Engineer: The target is a YchJ-like middle NTF2-like domain-containing protein from Chlamydiota: MSCSCHSEKPYEKCCAPYHAGTLLPPTASALMRSRYSGYALGKVDYILDTTHPDHPDNRIPIAQRRKQIEAFCQQTRFEGLEILSSEDGEPYSYVIFRAILSQNGVDGSFTERSQFAKVKGRWLYLKGERPNVSHGSTRGDE

The starting minibinder is: SMMKRFLIRLAKKANPDQLKAFMKINPPIMEDPDFGKWVKELLKKKEKEEKKSGGKSKSSSKKKQ

Structure prediction before any mutation:
Amino acid sequence: MSCSCHSEKPYEKCCAPYHAGTLLPPTASALMRSRYSGYALGKVDYILDTTHPDHPDNRIPIAQRRKQIEAFCQQTRFEGLEILSSEDGEPYSYVIFRAILSQNGVDGSFTERSQFAKVKGRWLYLKGERPNVSHGSTRGDE
Amino acid sequence: SMMKRFLIRLAKKANPDQLKAFMKINPPIMEDPDFGKWVKELLKKKEKEEKKSGGKSKSSSKKKQ
Repeated sequence: MSCSCHSEKPYEKCCAPYHAGTLLPPTASALMRSRYSGYALGKVDYILDTTHPDHPDNRIPIAQRRKQIEAFCQQTRFEGLEILSSEDGEPYSYVIFRAILSQNGVDGSFTERSQFAKVKGRWLYLKGERPNVSHGSTRGDE
Repeated sequence: SMMKRFLIRLAKKANPDQLKAFMKINPPIMEDPDFGKWVKELLKKKEKEEKKSGGKSKSSSKKKQ
């Protein structure tokens, strides 16, 4: 079956080793794809384990965070993912992506510039921000 | 986060009936006092806007059953 991260690779050759913990994502964009497919497959612990300790959500009690992520995974259709760009660096990398998502028939697709940090050899999700996409995609074309 | 960015965008796009459905299927995030309050205020704003545009509120009176 094609991976839920929309790489067009079989799941077993794409995100499965990362979800199983037998391999670490080698890049921030690989981590980002694995978190997207992690949400799509309800891998709640994977989302928690790949979130940087400094992420603000870590101040929410763990039981509440699990419930929030679980409900999101169950109620959301994960219909597409497109990586628009990546800036590879250490200890920080950045990925701009467009996620195609809906819930209960309502489209909630968005674009995000995500920051990732490498901590003790592992890429972790640090924070997301709105990209300057409305300016970059429409005006920056010139 | 991807979850919260999505839920905010979803809530903003929803009409009042869709937003009520959103609140029912997302109980854990609605328990967050800031997010939950924001959604409830957004619903009131959307319902007010619907009535000002000559919305169906009059047609949904007792006669509609």

Where do they meet?

Analyst: Binder helix 1 lies against target aromatics Y36, Y39, F72 and F110 and the loop from Q103 to S109. Helices 2 and 3 add peripheral contacts. All structures and binding changes here are computed, not measured.

Engineer: Does the first edit, F6M, tighten or loosen the complex?

Analyst: Neither; modelled binding is about unchanged. Methionine in helix 1 keeps most of phenylalanine's packing, including target F72, L101 and F110, so a ring seems optional. The starting design remains the incumbent.

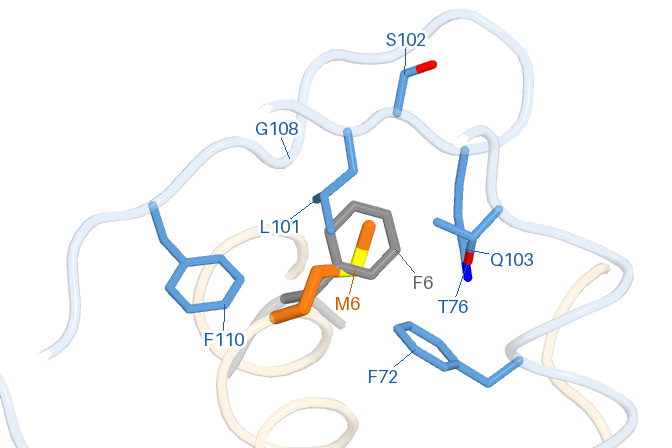
F6M beside target F72, L101 and F110, with the old side chain gray, the new orange and target residues blue. In every panel, a dashed line is a polar contact in that particular model; the text follows the consensus of the predictions, so the two can differ.

Engineer: With F6W and P28I, does the binder attach better?

Analyst: No, about as before in the prediction, so neither stays. W6 reaches target Y36 and F78 but leaves T76 and the loop. In helix 3, position 28 loses target A71. Gains and losses may cancel.

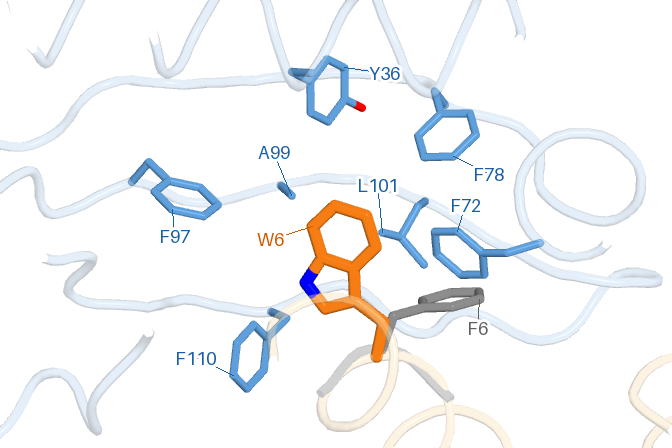
F6W with target Y36, F72, F78 and F110.

Engineer: Is F22M at least as good as the incumbent?

Analyst: It is predicted to match it, and F22 stays. Either side chain in helix 2 only grazes target Q103.

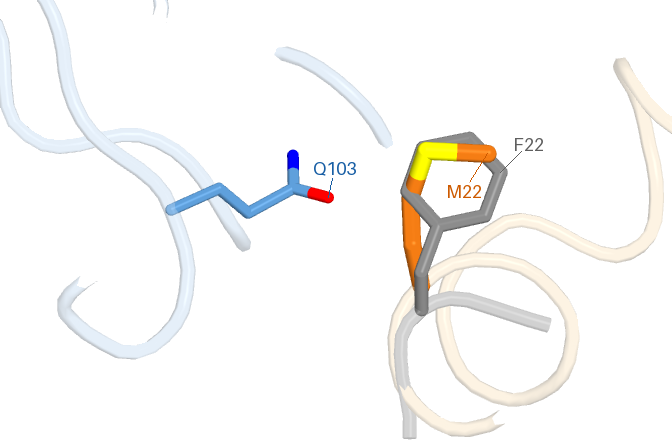
F22M near target Q103.

Engineer: Is the A21I, P28E variant tighter or looser?

Analyst: Neither; expected affinity is similar, and the incumbent stands. Position 21 in helix 2 still just brushes target N104. E28 keeps target K67 and Q68 but loses A71.

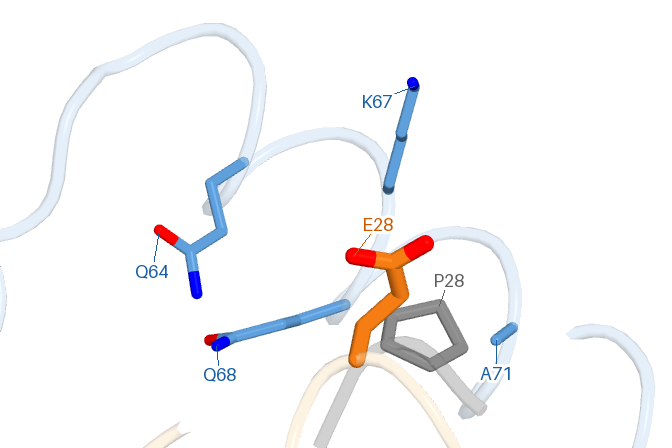
P28E with target K67, Q68 and A71.

Engineer: What does R9E do to binding?

Analyst: It strengthens predicted binding and gives a new incumbent. This helix 1 position trades a hydrogen bond to target S109's backbone for a salt bridge with target R130. An acid probably suits that positive neighbour better.

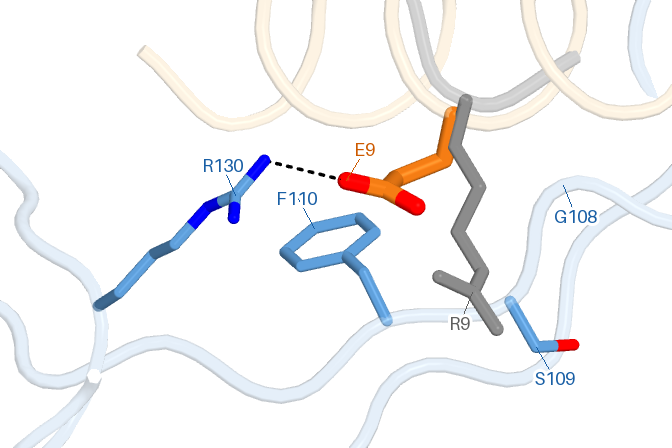
R9E with target G108, S109 and R130.

Engineer: Do M2W and E31N tighten or loosen the complex?

Analyst: They loosen it in the model and are dropped. W2 in helix 1 adds packing and hydrogen bonds to target E112 and S114, but binder S1 loses its backbone bond to target Y125. Position 31 stays marginal. Crowding is possible, though neither edit is isolated.

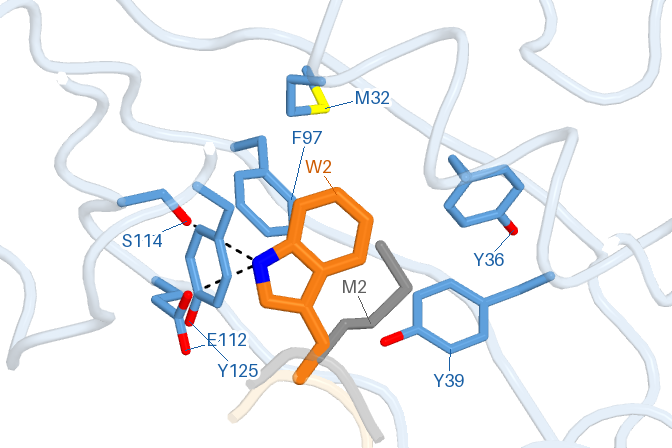
M2W with target Y36, Y39, E112, S114 and Y125.

Engineer: Does the binder attach better with E31D?

Analyst: No, computed binding is much the same, so E31 remains. Both acids in helix 3 scarcely reach target Q64.

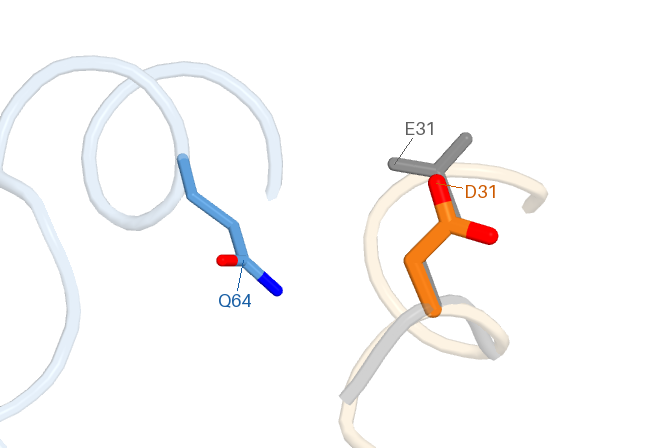
E31D near target Q64.

Engineer: Does F6Y at least equal the incumbent?

Analyst: No, it is predicted to fall short and is discarded. Tyrosine hydrogen-bonds to target Q103's backbone but loses T76, and binder E9 loses its bridge to R130. The hydroxyl may sit awkwardly where nonpolar packing serves well.

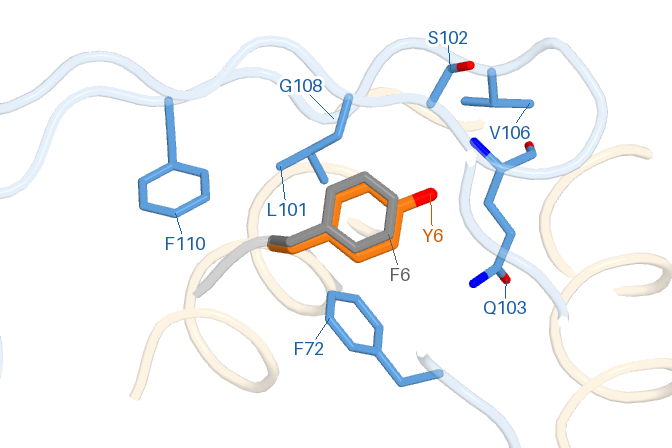
F6Y with target F72, L101, Q103 and F110.

Engineer: Is the K13R, I25M variant tighter or looser?

Analyst: Tighter by prediction, and both join the incumbent. R13 in helix 1 keeps lysine's salt bridge to target D107 and adds hydrogen bonds to the D107 and S109 backbone. Position 25 in helix 2 eases off target Q75. Arginine's extra donors could explain the gain, but the edits come together.

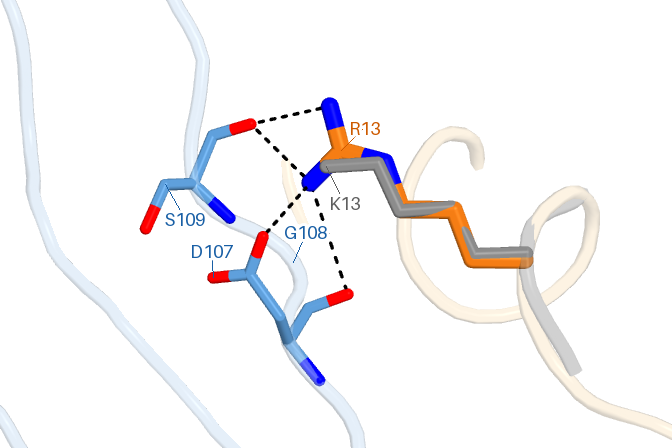
K13R with target D107, G108 and S109.

Engineer: What does I8K do?

Analyst: It weakens modelled binding, so I8 stays. Neither residue steadily touches the target, and contacts don't explain the loss. Isoleucine may support helix 1 within the binder.

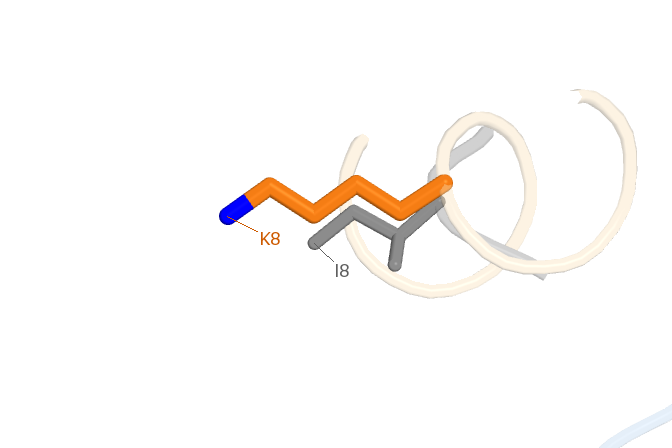
I8K, with no target residue close enough to draw.

Engineer: Does F6D tighten or loosen the complex?

Analyst: It loosens the modelled complex greatly and is rejected. Phenylalanine packs against target F72, L101 and F110, whereas the aspartate variant has no reliable placement. Burying a short, charged side chain there is probably costly.

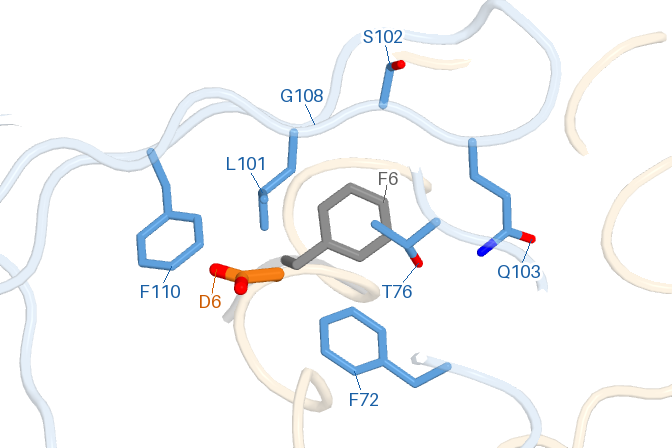
F6D laid onto the earlier design's pose, with target F72, L101 and F110.

Engineer: Does the binder attach better after A11P?

Analyst: Yes, in the prediction, and this becomes the incumbent. Neither residue makes lasting target contact, so the interface offers no explanation. Proline usually disturbs helices and might reshape helix 1.

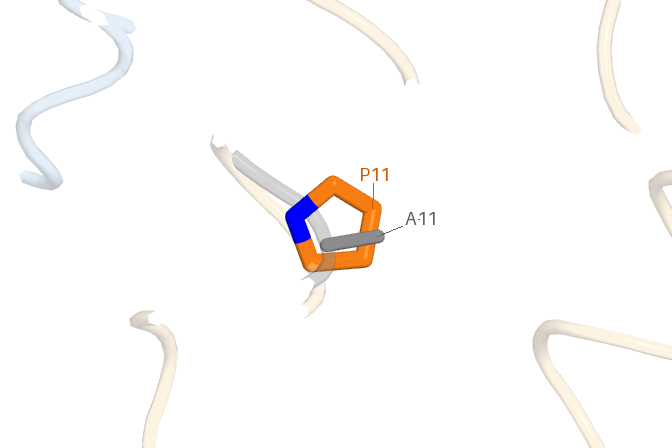
A11P, with no target residue within drawing range.

Engineer: Do M2Y and L10Y at least match the incumbent?

Analyst: No, predicted binding falls short, and both are dropped. These helix 1 tyrosines add backbone hydrogen bonds, Y2 to target M32 and Y10 to target Q103. However, Y2 loses target L101 and binder F6 loses T76. The bulk may disturb the fit, but neither edit can be singled out.

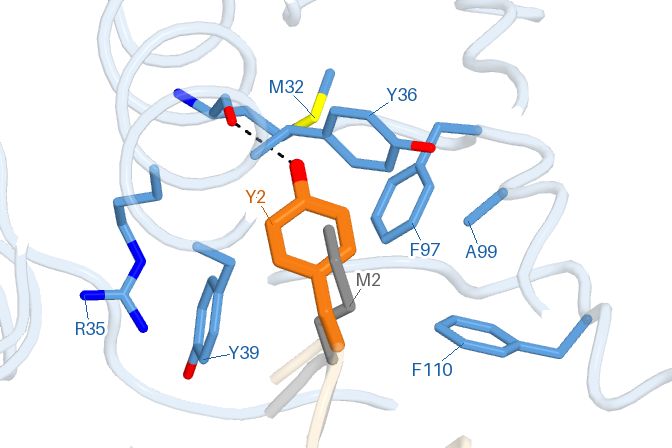
M2Y with target M32, Y36, Y39 and F110.

Engineer: Is the D32E variant tighter or looser?

Analyst: Looser in the model, so D32 stays. This loop residue goes from grazing target Q68 to hydrogen-bonding with it, while binder I29 loses Q68 and M2 loses target F97. The bond may come at the expense of packing.

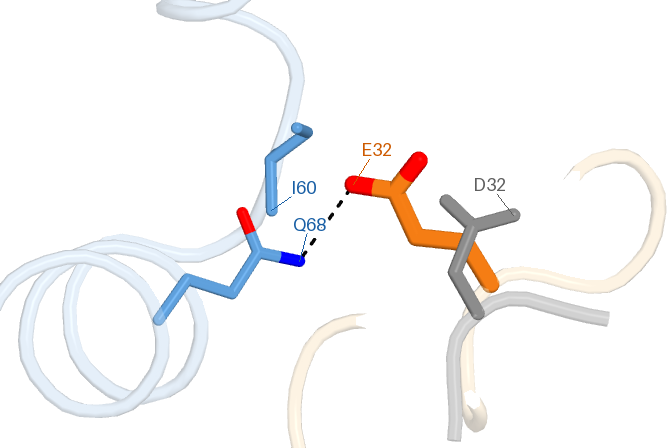
D32E with target I60 and Q68.

Engineer: What does K58S do to binding?

Analyst: Nothing notable is predicted, and K58 remains. This loop position has no consistent target contact either way.

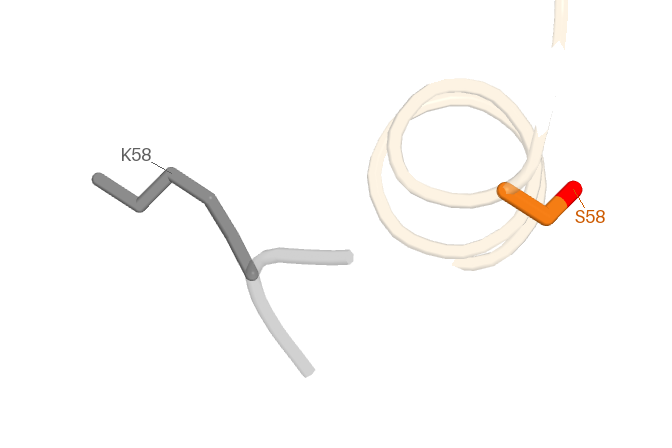
K58S, with the old binder laid onto the new pose and no target residue near enough to draw.

Engineer: Do R5W and E9P tighten or loosen the complex?

Analyst: They loosen it sharply in the prediction, and neither is kept. In helix 1, W5 spreads across target G128 to R130 but forfeits arginine's salt bridge to E112. P9 drifts off target G108, and binder K4 loses its bridge to D57. Lost charge pairs and a distorted helix could both contribute.

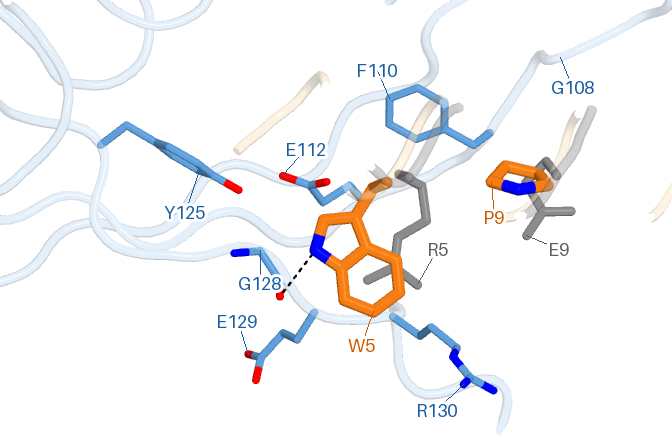
R5W and E9P with target G108, F110, E112 and R130.

Engineer: Which design is best overall?

Analyst: The incumbent with R9E, A11P, K13R and I25M, predicted to bind far better than the start: SMMKRFLIELPKRANPDQLKAFMKMNPPIMEDPDFGKWVKELLKKKEKEEKKSGGKSKSSSKKKQ

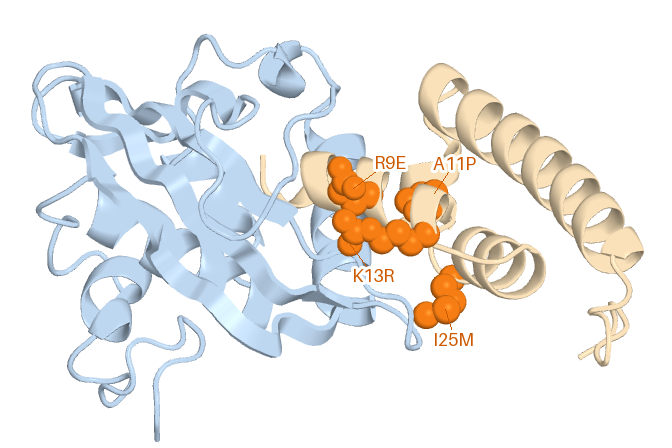
The final complex, target pale blue and binder pale orange, with changed side chains as orange spheres.

Engineer: What does this target want from a binder?

Analyst: The predictions favor a nonpolar core on helix 1: M2 against target Y36, Y39 and F97, M3 against I69 and F72, and L10 against V106. Position 6, against F72, L101 and F110, needs a sizeable hydrophobic side chain such as phenylalanine or methionine.

Around that core, the best design pairs positive residues with target acids: K4 with D57, R5 with E112 and R13 with D107. Glutamate is favored over arginine at 9, although its bridge to target R130 is absent from the final model. I8 and P11 are preferred without steady target contact, while 21, 22, 28, 31 and 58 tolerate the changes tried.

The predictions argue against aspartate or tyrosine at 6, lysine at 8 and glutamate at 32. Large aromatics at 2 and the R5W, E9P combination also look risky, though each appears only in paired edits. Avoid adding a hydrogen bond at the cost of existing packing.